User: The target is a MoaD/ThiS family protein from an Aerophobetes bacterium: MPEVLVKFYAGLKEKIGKSEVAVKANNPKEAIDALKYKLGDNFSRWVLGKDGLIKDHYVFLVNEQIVNKENLNTKKLKEGDILHIFPPIAGG

The starting design is an 85-residue minibinder: MAKLAKKIKKFSKGLRRLRKKVDKAAETRDEDAIEEVMEEVASLYSEVKKQKKVNDSDTLDKLYEKLEKMLEKLAKVLREVRKKQ

A model of the two together, with the target as the first chain:
């Protein structure tokens, strides 16, 4: 399984306690599941909805492409890929 | 009607400001500068997305697409910068 880098932005960095984390995954859905396992409730509580997918108000990129939560299984990850997670603005 | 138009005017002004920042950050190839502008673009992208859910507007659609391309441009530059280390 390729190793990919996940970057957390803005206030999410403080909530997670890190600006980036490495995980092994074949697709973005697996990367999210790996983050859930590795980081636990701190990640799940802030980033995931009840459906186990990224919350609607978040912006998620795989490398240079915005990826909607419905398409998390459709993209193959490669070694060194970068995933970006942006939380919604405060008060939103 | 007047409320939506005011919001669109605010978004358009923000987009013009951010476009300049995006171009400057991309030219610097400084990872921290690029990430900071990515946060600003993503923030406005999310605000426009919220309005698109309650308003059907071609102008909102165009703003959304422009912000998406700006964010993707910065993500591409960031990836290039990190590859060079």

How does it sit on the target?

Expert: All structures and outcomes here are computed predictions, with no experiment to confirm them. The binder lays helices 2 and 3 across the target's strands. Its Met38, Glu39 and Ala42 cover target Phe86, while its Tyr45 and Leu71 meet a hydrophobic patch of target Val59, Leu61 and Ile66. Salt bridges line the rim.

User: Binder Glu68 rests on target Ile66, and binder Ala75 grazes target Leu61, Asn63, Glu64 and His84. Does E68H with A75M undermine what the design already does well?

Expert: Yes, it is predicted to undermine it badly, so the start remains the baseline. Binder Met75 reaches target Leu61, Glu64, His84 and Phe86, but binder Leu71 loses target Ile66. The added bulk may crowd the interface.

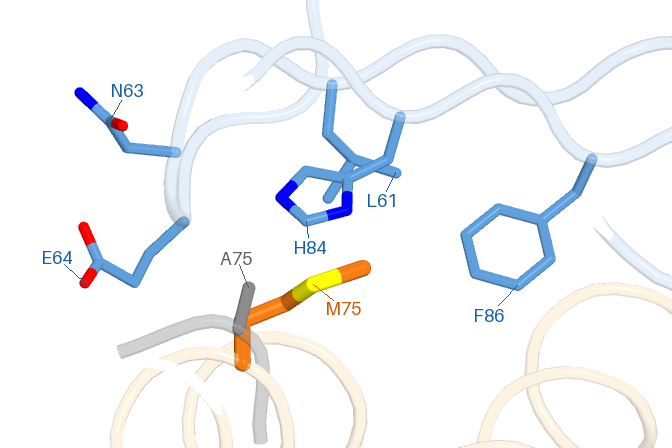
A75M beside target Leu61, Glu64, His84 and Phe86, with the old side chain gray, the new one orange and target residues blue. Dashes in these pictures mark polar contacts in a single prediction; only those that persist from model to model count as bonds in the text.

User: Binder Met38 lies against target Phe86. Say what M38A with A75M does to the interaction.

Expert: It tightens the modelled interaction, and this mutant becomes the baseline. Binder Ala38 still touches target Phe86, and binder Met75 meets target Glu64, His84 and Phe86. Shrinking one side chain plausibly makes room for the other.

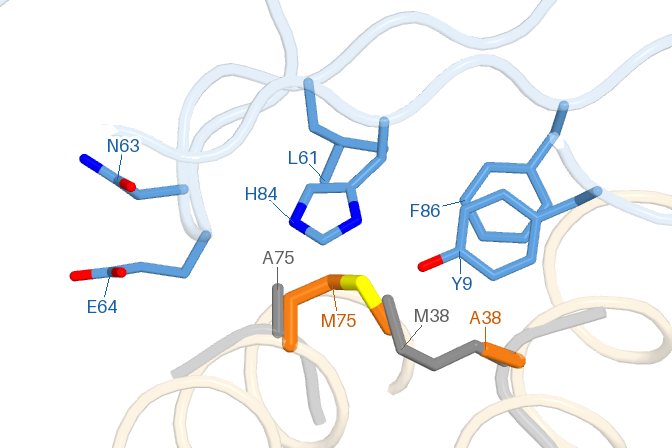
A75M and M38A with target Tyr9, Glu64, His84 and Phe86.

User: Binder Glu47 touches target Ile89, binder Lys50 touches target His57, and binder Lys83 has no lasting partner. With E47K, K50V and K83A, is binding tightened or loosened?

Expert: Seemingly neither, in the prediction, so the baseline stands. Binder Val50 keeps target His57, while binder Lys47 lets go of target Ile89, suggesting that contact is dispensable.

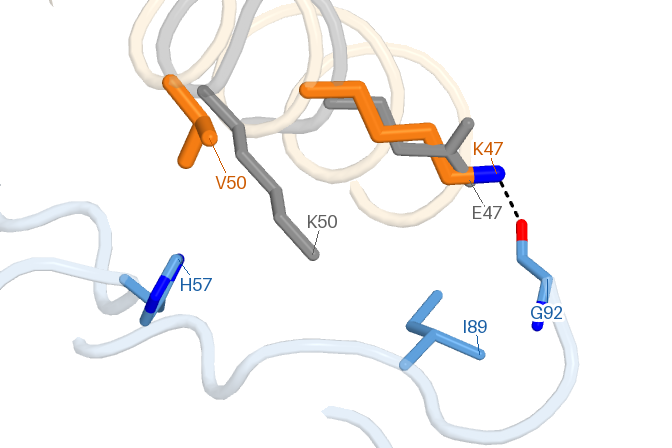
E47K and K50V with target His57, Ile89 and Gly92.

User: Binder Met1 and Lys7 make no stable target contact, and binder Glu68 still leans on target Ile66. Could M1S, K7R and E68H weaken the interaction?

Expert: Unlikely; they are expected to strengthen it, and all three join the baseline. Binder His68 stays on target Ile66, while binder Glu72 gains contact with target Gln65 and Ile66, including a backbone hydrogen bond. That may explain the gain, though no single substitution can be credited.

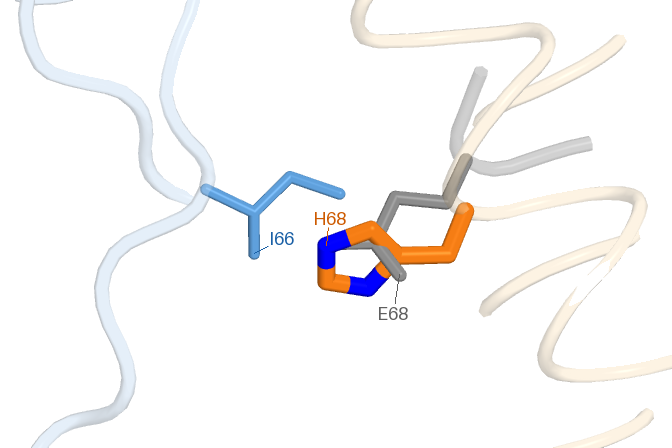
E68H next to target Ile66.

User: Binder Ala38 touches target Phe86, and binder Leu71 sits against target Leu61 and Ile66. Would you keep the A38G, L71Q mutant or drop it?

Expert: Drop it; predicted binding suffers severely, and no reliable placement emerges. Glycine can destabilize a helix and glutamine brings a polar group to a greasy patch, so either could be responsible.

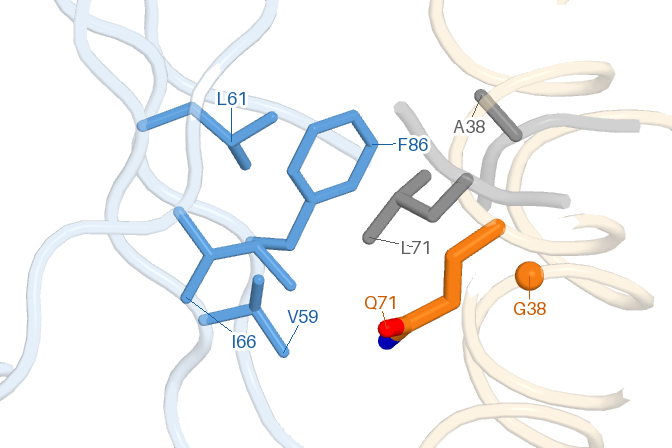
L71Q and A38G with target Val59, Leu61, Ile66 and Phe86.

User: Binder Glu31 skims target Lys7, while binder Arg79 touches target Asn63 and forms a salt bridge with target Glu64. Do E31Q and R79Q undermine the baseline?

Expert: No, the mutant is predicted to keep pace, without replacing it. Binder Gln79 hydrogen-bonds to target Asn63, perhaps making up for the lost salt bridge.

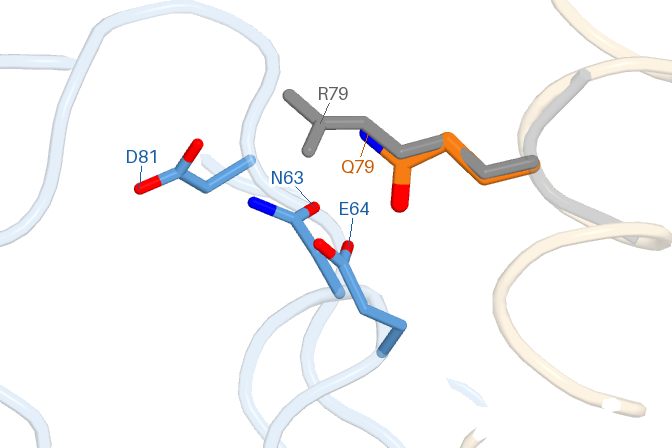
R79Q with target Asn63, Glu64 and Asp81.

User: Binder Glu35 pairs with target Lys7 and touches target Tyr9, binder Glu39 covers target Tyr9, Ala10 and Phe86, and binder Leu71 occupies the hydrophobic patch. Say what E35K, E39D and L71Y do to the interaction.

Expert: They greatly loosen the computed interaction and are discarded. The binder docks differently, with its Tyr71 over by target Ala10, Pro88 and Ile89, and its Lys35 on target His84 and Phe86. Tyrosine may be too large for the original site, though the other substitutions could contribute.

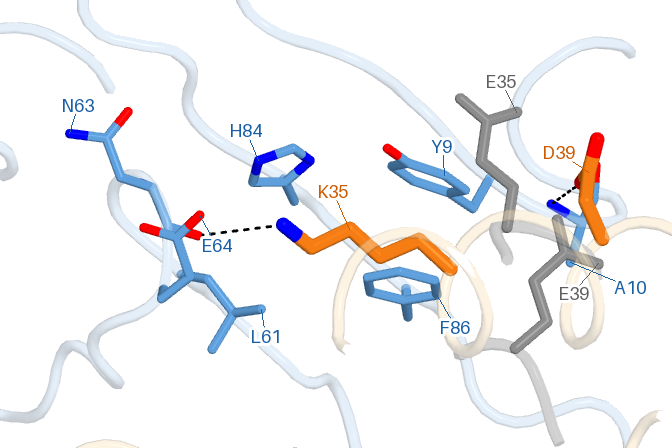
E35K and E39D with target Tyr9, Ala10, Asn63, His84 and Phe86.

User: Binder Lys10 only brushes target Gly92, while binder Glu39 also hydrogen-bonds to the backbone of target Ala10. With K10R and E39S, is binding tightened or loosened?

Expert: Neither, by the look of the prediction, and the baseline stays. Binder Ser39 retains only target Phe86. New hydrogen bonds, from binder Lys49 to target Asn68 and binder Arg82 to target Tyr9, may compensate.

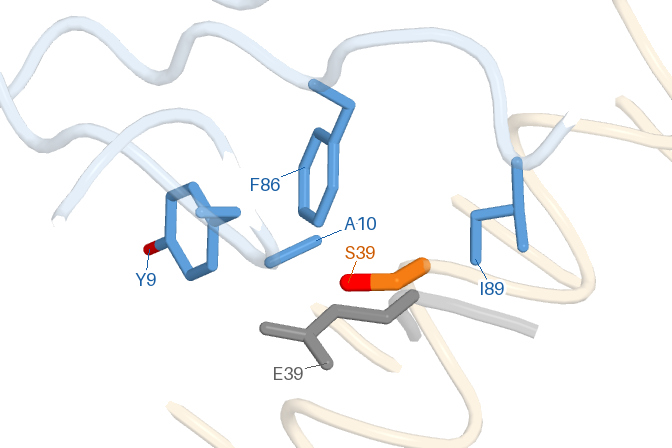
E39S with target Tyr9, Ala10, Phe86 and Ile89.

User: Binder Glu35 has its salt bridge to target Lys7, and binder Ser46 hydrogen-bonds to the backbone of target His57. Could E35K and S46A weaken the interaction?

Expert: Unlikely; it is expected to stay similar, so neither is adopted. Both polar links vanish, but binder Lys35 still touches target Tyr9 and binder Ala46 rests on target His57. Apparently neither link is essential.

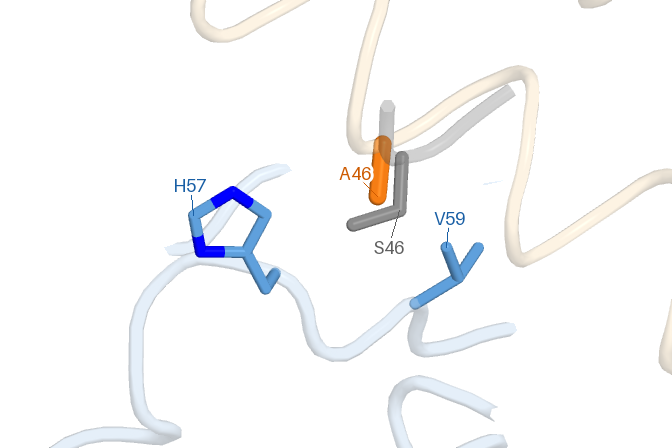
S46A with target His57 and Val59.

User: Binder Glu39 spans target Tyr9, Ala10 and Phe86, binder Ala42 nestles against target Val59 and Phe86, and binder Lys49 grazes target Asp56 and Asn68. Would you keep or drop a mutant with E39S, A42K and K49M?

Expert: Drop it; modelled binding falls sharply, with no convincing docked arrangement. E39S is tolerated alongside K10R, so suspicion falls mainly on forcing a long, charged lysine into alanine's snug hydrophobic site, though K49M is not ruled out.

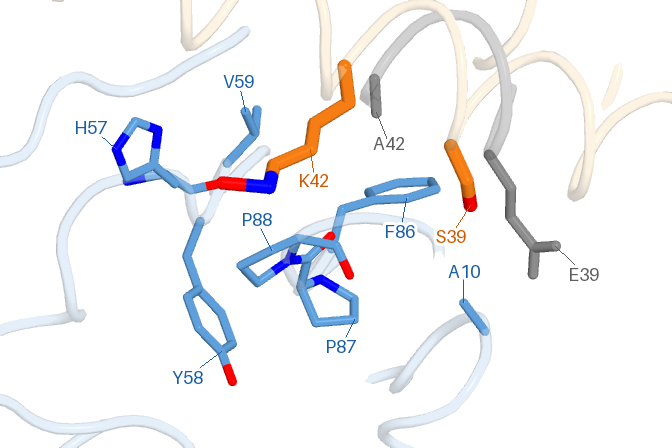
A42K and E39S with target Ala10, Val59, Phe86 and Pro88.

User: Binder Met75 contacts target Leu61, Glu64, His84 and Phe86, and binder Arg79 pairs with that same glutamate. Do M75E and R79E undermine what the baseline does well?

Expert: Yes, severely according to the prediction, which cannot place the binder with confidence, so both are rejected. They remove hydrophobic packing and put two negative charges near target Glu64, which probably repels them.

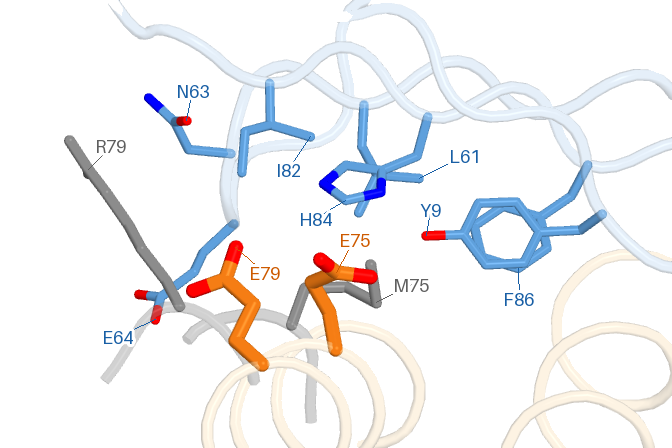
M75E and R79E with target Leu61, Glu64, His84 and Phe86.

User: Binder Leu71 meets target Leu61 and Ile66, and binder Glu72 runs along target Glu64, Gln65 and Ile66, bonding to the isoleucine's backbone. Say what L71A and E72Q do to the interaction.

Expert: They loosen the predicted interaction, and the baseline holds. Binder Ala71 loses steady contact, and binder Gln72 makes only a hydrogen bond to target Gln65. The likely cost is a poorer grip around target Ile66.

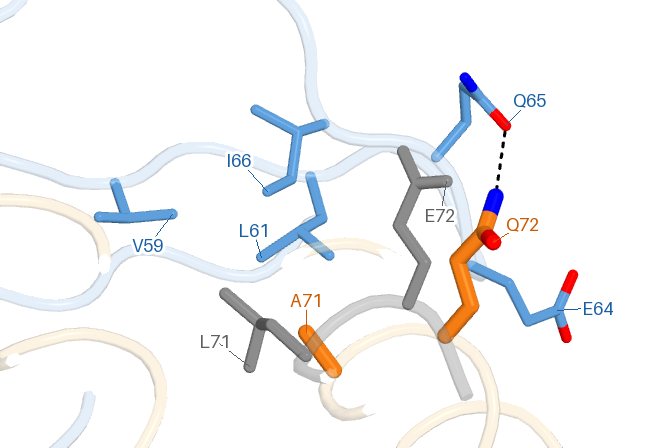
E72Q and L71A with target Leu61, Glu64, Gln65 and Ile66.

User: Binder Tyr45 covers target Val59 and Ile66, sharing the patch with binder Leu71, while binder Glu39 holds target Tyr9, Ala10 and Phe86. With E39N, Y45H and L71Q, is binding tightened or loosened?

Expert: Much loosened, by the look of the prediction, so none is kept. Binder His45 hardly reaches the patch, binder Gln71 keeps only target Ile66, and binder Asn39 loses target Tyr9 and the backbone bond. Thinner, more polar cover over the patch is a plausible cause.

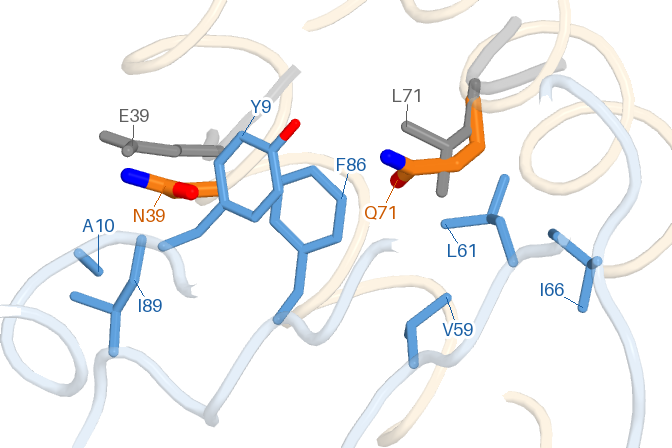
E39N and L71Q with target Tyr9, Ala10, Leu61, Ile66 and Phe86.

User: Binder Ser46 bonds to the backbone of target His57, and binder Lys50 leans on the same histidine. Could S46G and K50V weaken the interaction?

Expert: Unlikely; they are predicted to strengthen it, making this the baseline. Binder Val50 contacts target Asp56 and His57, binder Lys49 bonds to the backbone of target Asp56, and binder Ser43 reaches target Pro88. Binder Gly46 makes little contact itself but may let the helix settle closer. K50V also appears in an earlier neutral mutant, so valine alone may not suffice.

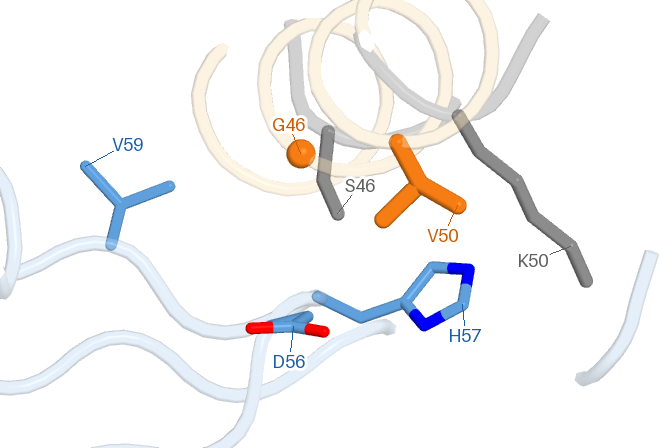
K50V and S46G with target Asp56, His57 and Val59.

User: Binder Glu47 now skims target His57, and binder Lys76 and Arg79 both contact target Glu64. Would you keep the E47K, K76R, R79K mutant or drop it?

Expert: Either way; computed binding hardly shifts, so the baseline stays. Binder Arg76 still touches target Glu64, and binder Lys79 preserves the salt bridge. Either positive side chain seems to serve here.

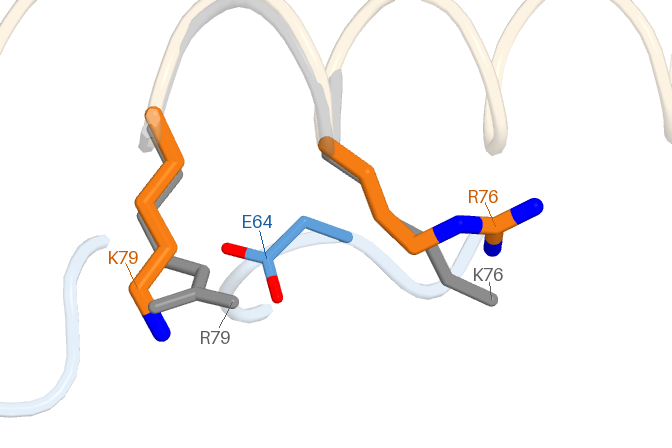
R79K and K76R beside target Glu64.

User: Binder Ala38 touches target Phe86, while binder Arg82 hydrogen-bonds to target Tyr9 and lies against the similarly charged target Lys7. Do A38F and R82E undermine the baseline?

Expert: Yes, they are predicted to undermine it, and are left out. Binder Glu82 gains a salt bridge to target Lys7, and binder Phe38 reaches target Leu61 and Phe86, but binder Ala42 loses target Phe86. Bulk at binder position 38 may outweigh the improved charge pairing.

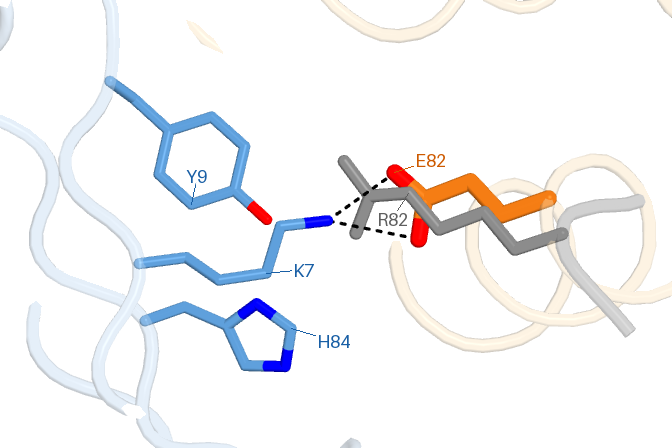
R82E with target Lys7, Tyr9 and His84.

User: Binder Ala42 meets target Val59 and Phe86, binder Tyr45 meets target Val59 and Ile66, and binder Leu71 now touches just that isoleucine. Say what A42G, Y45G and L71F do to the interaction.

Expert: They drastically loosen it in the prediction, leaving no trustworthy pose, and are not adopted. Two glycines probably strip away packing and destabilize helix 2, while phenylalanine may fit leucine's space poorly.

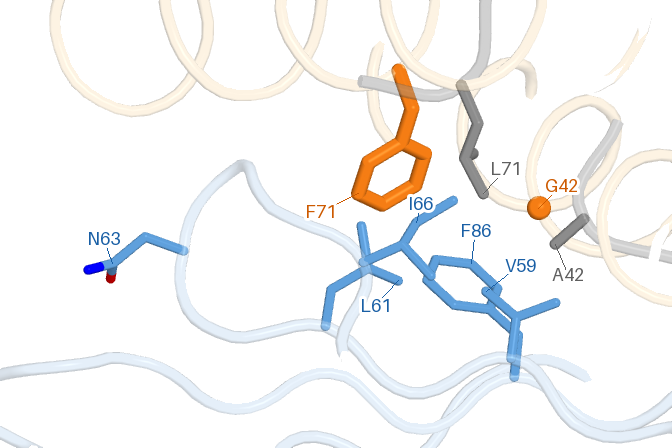
L71F and A42G with target Val59, Leu61, Ile66 and Phe86.

User: Binder Glu47 scarcely reaches target His57, and binder Leu71 rests on target Ile66. With E47Y and L71M, is binding tightened or loosened?

Expert: Loosened, as modelled, so the baseline remains. Binder Tyr47 finds no stable partner, while binder Met71 spreads across target Leu61, Ile66 and Phe86. Contacts with target Lys13, Gln65 and Pro88 disappear as others form, so the contacts give no clear explanation.

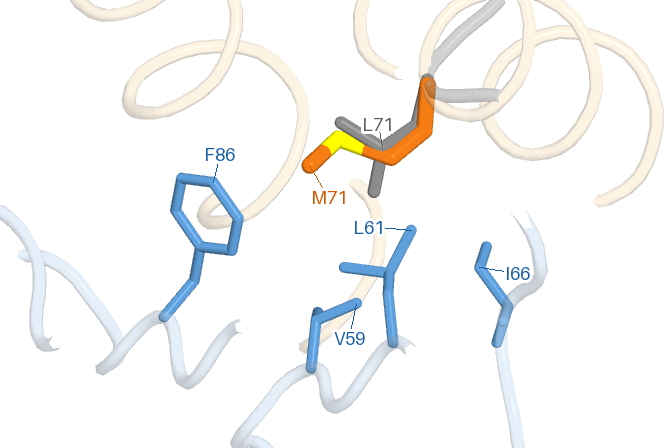
L71M with target Val59, Leu61, Ile66 and Phe86.

User: Which design comes out best overall?

Expert: The one carrying M1S, K7R, M38A, S46G, K50V, E68H and A75M, which is predicted to bind far better than the start, with a confidently modelled interface: SAKLAKRIKKFSKGLRRLRKKVDKAAETRDEDAIEEVAEEVASLYGEVKVQKKVNDSDTLDKLYEKLHKMLEKLMKVLREVRKKQ

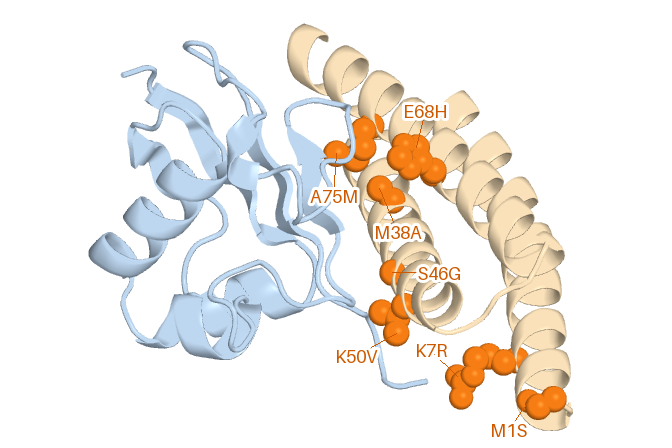
The whole final complex, with the target pale blue, the binder pale orange and side chains that differ from the start as orange spheres.

User: What does this target want from a binder?

Expert: The predictions favor closely fitted hydrophobic cover over target Val59, Ile66 and Phe86. On the binder, that means small alanines at 38 and 42, tyrosine at 45, leucine at 71, and methionine at 75 provided position 38 is small. Every mutant replacing binder Leu71 fares worse, although each carries other substitutions too.

Around that core, they favor binder Glu72 bonding to the backbone of target Ile66, with binder His68 alongside, and binder Gly46 with Val50 by target Asp56 and His57. The rim is more forgiving: binder position 39 accepts serine, and position 79 accepts arginine, lysine or glutamine.

They disfavor charged or polar replacements in the core, bulk at both 38 and 75, glycine at the core packing positions, and acidic residues at 75 and 79 facing target Glu64.